# Designing a nanobody against an XRE family regulator

The target is an XRE family transcriptional regulator from Microbacteriaceae, possibly a single domain of it. The site combines a helical surface with nearby strands and loops.

Target sequence: MRVNKQGAQVATLAVNENNLERIRAGRTIKDFAAELSVDASTVSRLVSGKAEPGPRIIAALLDTYPYPFDYFFRVTDAA

Starting nanobody: QVQLQESGGGLVQPGGSLRLSCAASGSTSDIFLMGWYRQAPGKQREQVATIYAGGRTYYADSVKGRFTISRDNAKNTVYLQMNSLKPEDTAVYYCNAISFLGAGTVLRSWGQGTQVTVSS

Predicted structure:
Amino acid sequence: MRVNKQGAQVATLAVNENNLERIRAGRTIKDFAAELSVDASTVSRLVSGKAEPGPRIIAALLDTYPYPFDYFFRVTDAA
Amino acid sequence: QVQLQESGGGLVQPGGSLRLSCAASGSTSDIFLMGWYRQAPGKQREQVATIYAGGRTYYADSVKGRFTISRDNAKNTVYLQMNSLKPEDTAVYYCNAISFLGAGTVLRSWGQGTQVTVSS
């Protein structure tokens, strides 16, 4: 990533699915969602790649685990 | 739509202190995190400290106990208090903010960077 010459860019937020699965460690969607204190349907859609992460799930992951934002997420320009 | 302005960098002796500031302007109401990254010559940019909208903080292991990130919401400004500075902390420090735009889209904003040099 280069130093931003223009200060701000609109970007796509994607989940690092491999890291998310390492954290889930084979637990059921129900148990994983309970640990995150979010709805199981939200977690199910995120894990399956069918939903884009929203503010609640992002906050839950960052609050629950001692990993930085870049461990969970990738911020990319349009590709 | 979000502009970030860093200040407070400079030259300091080992063991000294600096306080970095990053003022955000523009469309700031949807910022969900702000933080500091640093990049030394020949190295990858690394996350230093982050403060989330809910107030939780994250620190890289190399700075825990020495650096403190804080936020003044009234001024939309984030601070990095850097104590007990070491030559290894020498780097350009970049302010970063991420805002939600909705539908899986974020606005990622960077400042221009401020040089911190720790040298005897």

All structures and binding outcomes here are computational estimates, and none has been measured. Residues are numbered sequentially along each chain, not by an antibody scheme. Every change is made in the nanobody, on the best design so far, called the incumbent.

1. The binder's Arg56 forms a salt bridge and a hydrogen bond with target Asp63. Its Ile98 rests on target Phe69, Phe100 covers target Gly54, Pro55 and Ile58, and Ala103 grazes target Glu52. What follows from Arg56Lys, Ile98Met, Phe100Val and Ala103Asp? Result: Predicted binding is reduced, and the starting design stays. The variant cannot be placed reliably, but lysine may replace arginine's bonds poorly, and the new aspartate may repel target Glu52.

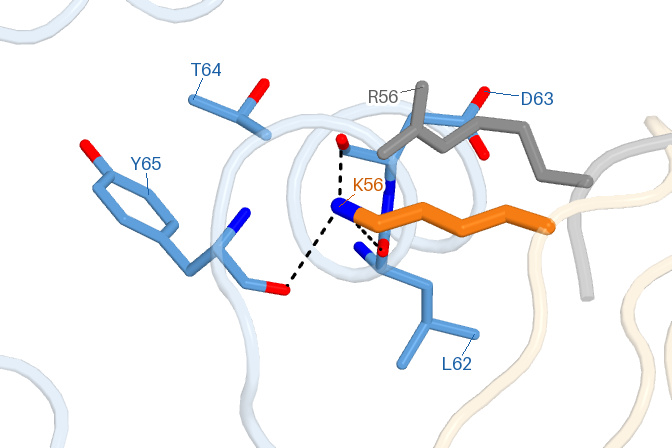
Arg56Lys near target Leu62 and Asp63, with the old side chain gray, the new one orange and target residues blue. These views use one predicted model apiece and draw its polar contacts as dashes; the text goes by what most predictions agree on, which may be fewer bonds.

2. In CDR3, Ala103 skims target Glu52 and Ser109 lies against target Ala8. How do Ala103Pro and Ser109Ala fare? Result: Predicted affinity increases, making this the incumbent. Pro103 brushes target Glu52 and Pro53, Ala109 keeps the Ala8 contact, and binder Gln112 now meets target Gln6. Proline may stiffen the loop, or alanine may better suit its nonpolar neighbour.

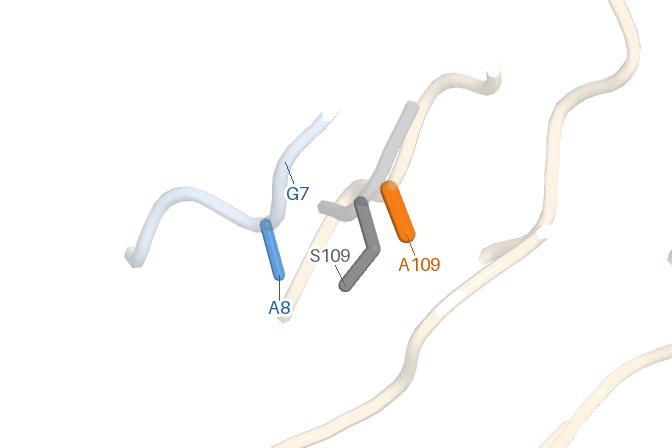
Ser109Ala beside target Gly7 and Ala8.

3. Binder Pro103 lightly touches target Glu52 and Pro53, as Thr105 does target Val10, Ala11 and Leu13. What do Pro103Asn and Thr105Trp do? Result: The pair is predicted to diminish binding and is dropped. No dependable pose emerges; the loop may lose rigidity, or tryptophan may crowd the target strand.

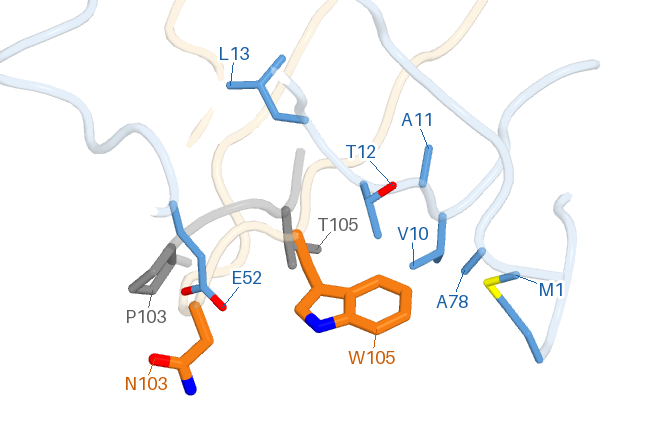
Thr105Trp and Pro103Asn near target Val10, Ala11, Leu13 and Glu52.

4. Binder Tyr52 contacts target Leu62, Tyr58 contacts target Tyr67 and Pro68, and Thr105 skims the target strand. Arg108 bonds backbone to backbone with target Gln9 and forms a salt bridge with target Asp70. What about Tyr52Arg, Tyr58Ile, Thr105His and Arg108Asp? Result: Predicted affinity decreases sharply, so the incumbent stands. The new contacts are uncertain, though placing a negative charge opposite target Asp70 is a plausible cost.

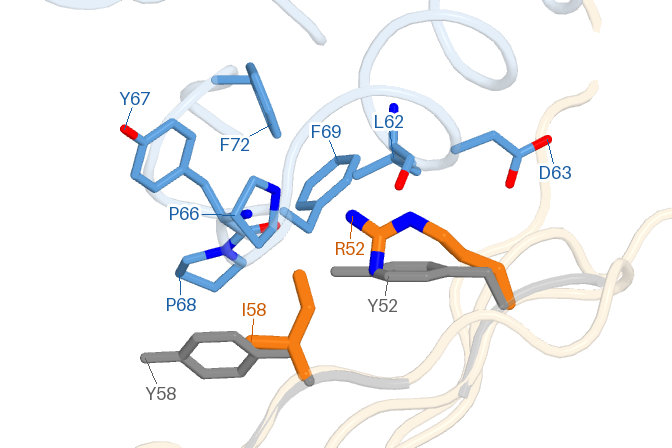
Tyr52Arg and Tyr58Ile, laid onto the earlier pose, near target Leu62, Tyr67 and Pro68.

5. Binder Pro103 grazes target Glu52 and Pro53, while Gly104 makes backbone hydrogen bonds with target Leu13 and Pro53. What happens with Pro103Arg and Gly104Ala? Result: This design is predicted to bind worse and is set aside. Its placement is unclear. Glycine allows close approaches and unusual backbone angles, so even a methyl group might disturb those bonds.

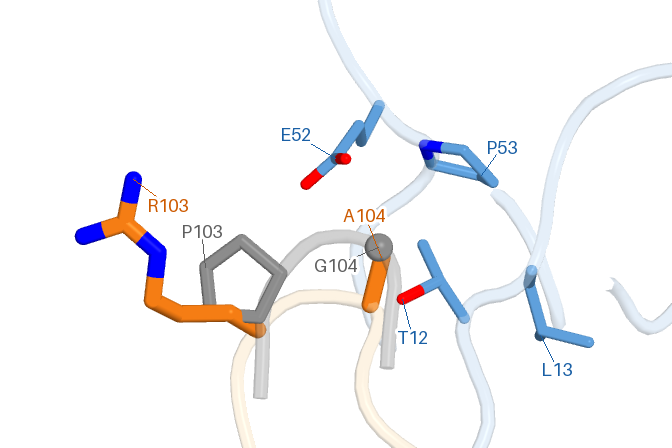
Gly104Ala and Pro103Arg beside target Leu13, Glu52 and Pro53.

6. Binder Tyr58 lies on target Tyr67 and Pro68, Leu101 on target Val10 and Ala109 on target Ala8, while Gly104 links target Leu13 and Pro53. What is the effect of Tyr58Gln, Leu101Asn, Gly104Leu and Ala109Leu? Result: Predicted binding is greatly reduced, and nothing is kept. With no trustworthy pose, crowding at 104 and lost nonpolar contact at 58 and 101 are only possibilities.

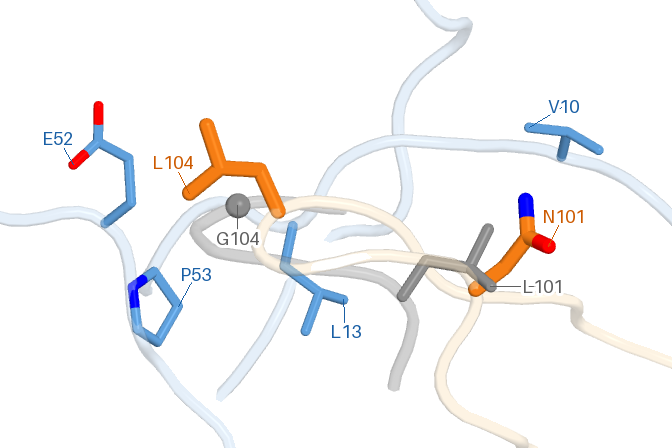
Gly104Leu and Leu101Asn near target Val10, Leu13 and Pro53.

7. Binder Phe32 presses on target Ile58 and Phe69, and Phe100 on target Gly54, Pro55 and Ile58. Pro103 and Thr105 make only glancing contacts. How does a design with Phe32Leu, Phe100Ala, Pro103Leu and Thr105Asn compare? Result: It is predicted to bind far worse and is discarded. The geometry is unresolved, but shrinking both phenylalanines probably uncovers the hydrophobic patch around target Ile58.

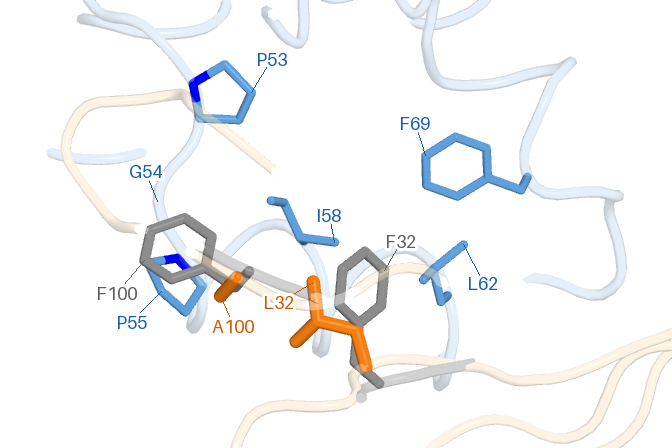
Phe100Ala and Phe32Leu near target Pro55, Ile58 and Phe69.

8. Binder Leu33 touches target Phe69, Tyr52 touches target Leu62, Phe100 covers the patch around target Pro55, and Pro103 skims target Glu52 and Pro53. What comes of Leu33Met, Tyr52Leu, Phe100Arg and Pro103Leu? Result: Predicted affinity decreases, and the incumbent remains. No firm pose is available, although arginine's charge seems ill suited to the nonpolar surface facing position 100.

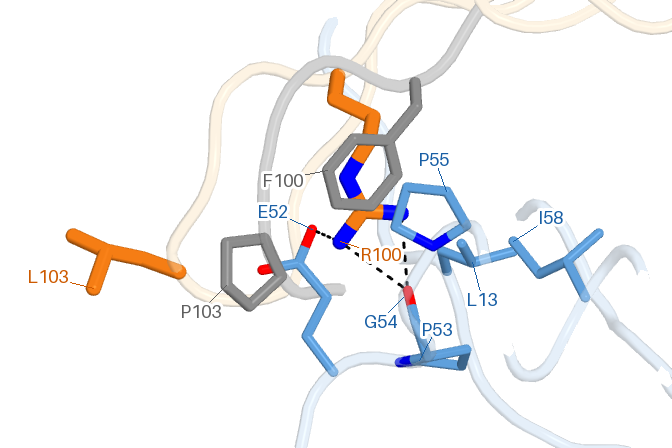
Phe100Arg and Pro103Leu near target Glu52, Pro53, Pro55 and Ile58.

9. Binder Phe32 and Ile98 share target Phe69, Gly104 bonds to target Leu13 and Pro53, and Leu107 lies along target Ala8, Gln9 and Val10. Where do Phe32Tyr, Ile98Lys, Gly104Tyr and Leu107Ile lead? Result: Together they are predicted to diminish binding severely and are rejected. The contacts cannot be established, but a buried charge at 98 and a ring at 104 could each interfere.

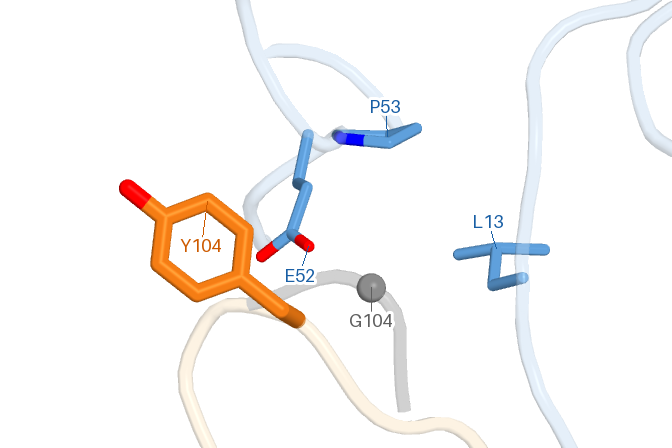
Gly104Tyr, laid onto the earlier pose, beside target Leu13, Glu52 and Pro53.

10. Binder Phe32 sits against target Ile58 and Phe69, and Gly104 holds the backbone of target Leu13 and Pro53. What do Phe32Thr and Gly104Ile bring? Result: Predicted affinity decreases steeply, so neither is retained. The pose is uncertain. Threonine may cover too little hydrophobic surface, and branched isoleucine may not fit where glycine does.

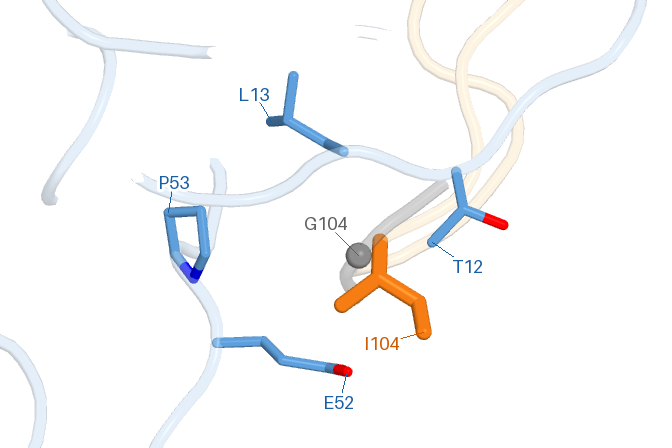
Gly104Ile near target Thr12, Leu13 and Pro53.

11. Binder Phe32 contacts target Ile58 and Phe69, and Leu107 runs beside target Ala8 to Val10. What if Phe32Thr is paired with Leu107Phe? Result: Predicted binding is reduced, and the incumbent holds. Again there is no reliable pose. The loss is milder than in design 10, which shares Phe32Thr, suggesting that Gly104Ile costs more than Leu107Phe.

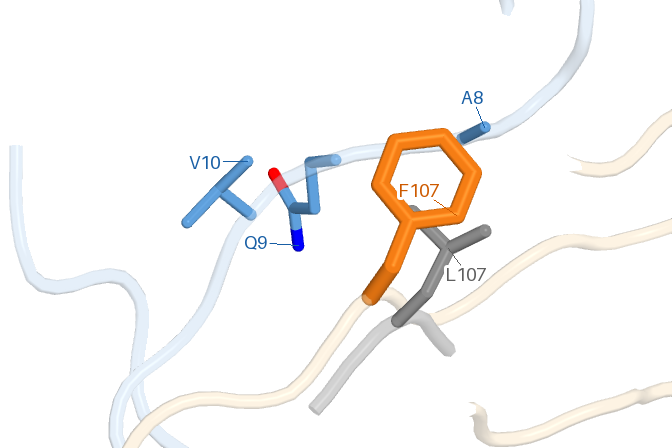
Leu107Phe beside target Ala8, Gln9 and Val10.

12. Binder Thr57 has no lasting target contact, while Phe100 covers target Gly54, Pro55 and Ile58. Val106 bonds to the backbone of target Ala11 and nestles among Ala11, Leu13 and Val75, and Leu107 follows target Ala8 to Val10. How do Thr57Ile, Phe100Ile, Val106Ile and Leu107Glu fare? Result: They are predicted to boost binding, and all four enter the incumbent. Ile100 keeps target Pro55 and Ile58, Ile106 keeps all of valine's contacts, and Glu107 retains only target Ala8. Binder Phe32 trades target Phe69 for Ala59, and binder Gln47 bonds to the Phe69 backbone. Isoleucine may fill the hollow at 106 more fully, though no change is isolated.

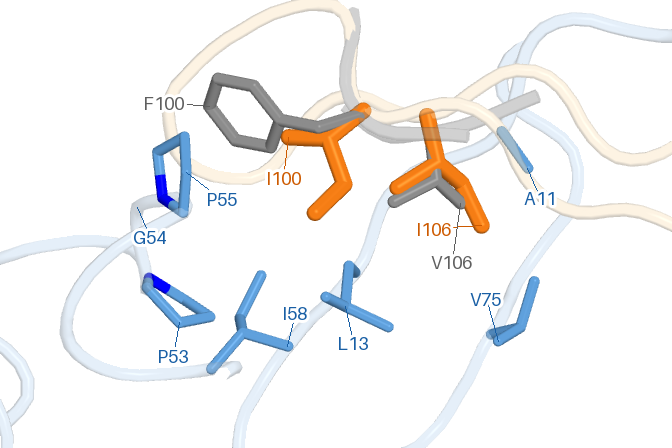
Val106Ile and Phe100Ile among target Ala11, Leu13, Pro55, Ile58 and Val75.

13. The binder's Gly54 makes no consistent contact, and its Tyr58 rests on target Tyr67 and Pro68. Gly102 grazes target Pro53, and Thr105 skims target Val10, Ala11 and Leu13. What follows from Gly54Pro, Tyr58Leu, Gly102Phe and Thr105Ile? Result: Predicted binding is improved, and this design becomes the incumbent. Leu58 adds target Pro66 to tyrosine's partners, while Phe102 and Ile105 touch only lightly. Binder Arg56 and Arg108 regain salt bridges with target Asp63 and Asp70, but the Gln47 bond and Arg108's contact with target Val75 disappear. Leucine may fit the target loop better, and replacing two glycines may steady the binder.

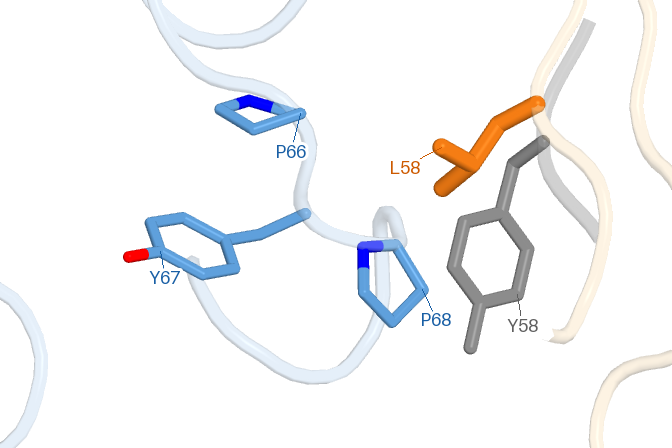
Tyr58Leu beside target Pro66, Tyr67 and Pro68.

14. Binder Arg56 pairs with target Asp63, and Ile98 leans on target Phe69. What happens with Arg56Asn and Ile98Asp? Result: The design is predicted to bind much worse and is dropped. It cannot be positioned with confidence, but the likely costs are a lost salt bridge and a carboxylate against a hydrophobic ring.

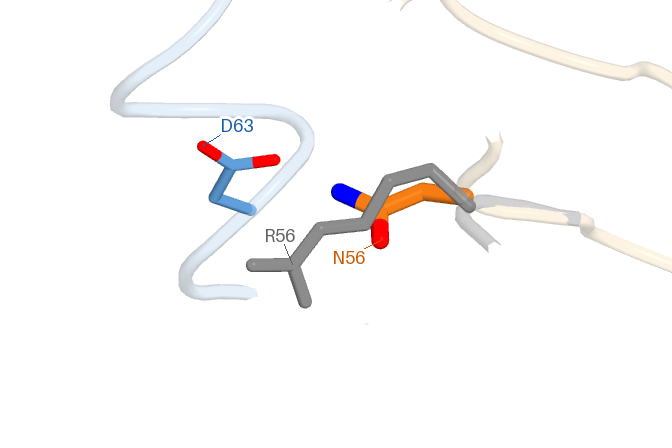
Arg56Asn, laid onto the earlier pose, beside target Asp63.

15. Binder Phe102 brushes target Pro53, Gly104 bonds to target Leu13 and Pro53, Ile105 skims target Val10 to Thr12, and Ala109 touches target Ala8. What do Phe102Gln, Gly104Arg, Ile105Pro and Ala109Ser do? Result: Predicted affinity decreases greatly, and the incumbent stays. The binder shifts, leaving Arg104 and Ser109 without steady partners, and its Ile100, Leu101 and Pro103 lose their packing against target Ile58, Val10 and Glu52, respectively. Gln102 grazes target Gly54 and Pro55, Pro105 meets target Val10, and Arg108 reaches target Val75. These gains probably cannot offset the lost packing and the missing backbone bonds at 104.

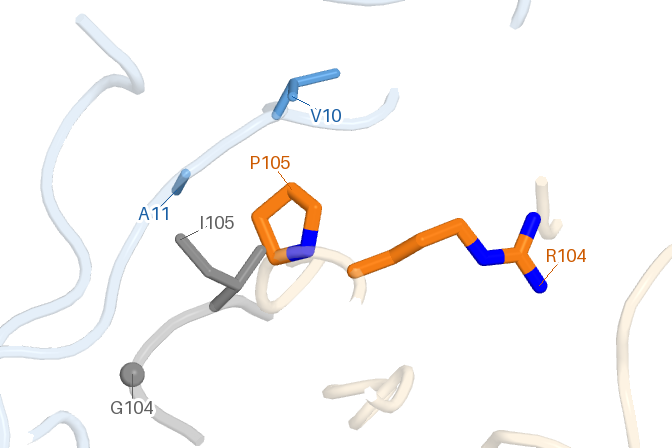
Gly104Arg and Ile105Pro near target Val10 and Ala11, with the old binder laid onto the new pose.

16. Binder Tyr52 touches target Leu62 and bonds to its backbone, Leu101 contacts target Val10, Ile105 skims the target strand, and Arg108 engages target Gln9 and Asp70. What about Tyr52Pro, Leu101Arg, Ile105Phe and Arg108Leu? Result: Predicted binding is sharply reduced, and the changes are discarded. No clear pose emerges, but losing tyrosine's hydrogen bond and arginine's salt bridge may contribute.

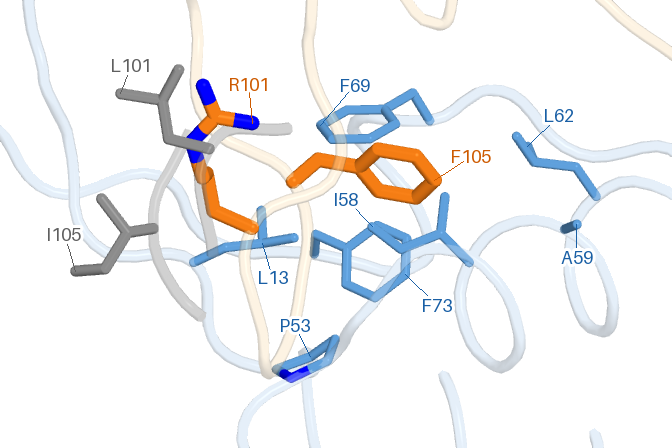
Ile105Phe and Leu101Arg, laid onto the earlier pose, with target Leu13, Pro53, Ile58 and Phe69.

Design 13 is the best overall, carrying the changes from designs 2, 12 and 13. It is predicted to bind far better than the start, with moderate confidence in its modelled interface.

Final nanobody: QVQLQESGGGLVQPGGSLRLSCAASGSTSDIFLMGWYRQAPGKQREQVATIYAPGRILYADSVKGRFTISRDNAKNTVYLQMNSLKPEDTAVYYCNAISILFPGIIERAWGQGTQVTVSS

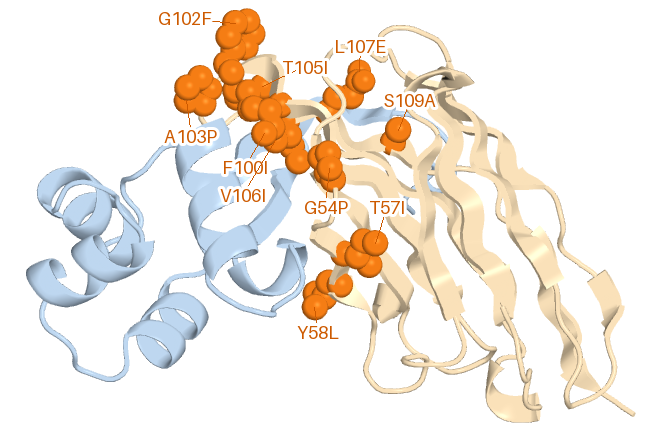
The final complex, with the target pale blue, the binder pale orange and side chains that differ from the start as orange spheres.

The predictions favor a CDR3 that pairs with the target's backbone, with binder Gly104, Ile106, Arg108 and the adjoining Trp110 bonding to target Leu13, Ala11, Gln9 and Gly7. Position 106 suits a branched hydrophobic side chain, whereas 107 can accept glutamate. On the helical surface, they favor nonpolar binder residues at 32, 33, 98 and 100 over target Pro55, Ile58, Ala59 and Phe69, with Tyr52 on target Leu62 and Leu58 on target Pro66 to Pro68. Binder arginines at 56 and 108 complement target Asp63 and Asp70.

The predictions disfavor replacing binder Gly104 or Phe32, putting a charge at 98 or 100, and giving up Tyr52 or either arginine. Since every design combines changes, these preferences are inferred from patterns across designs.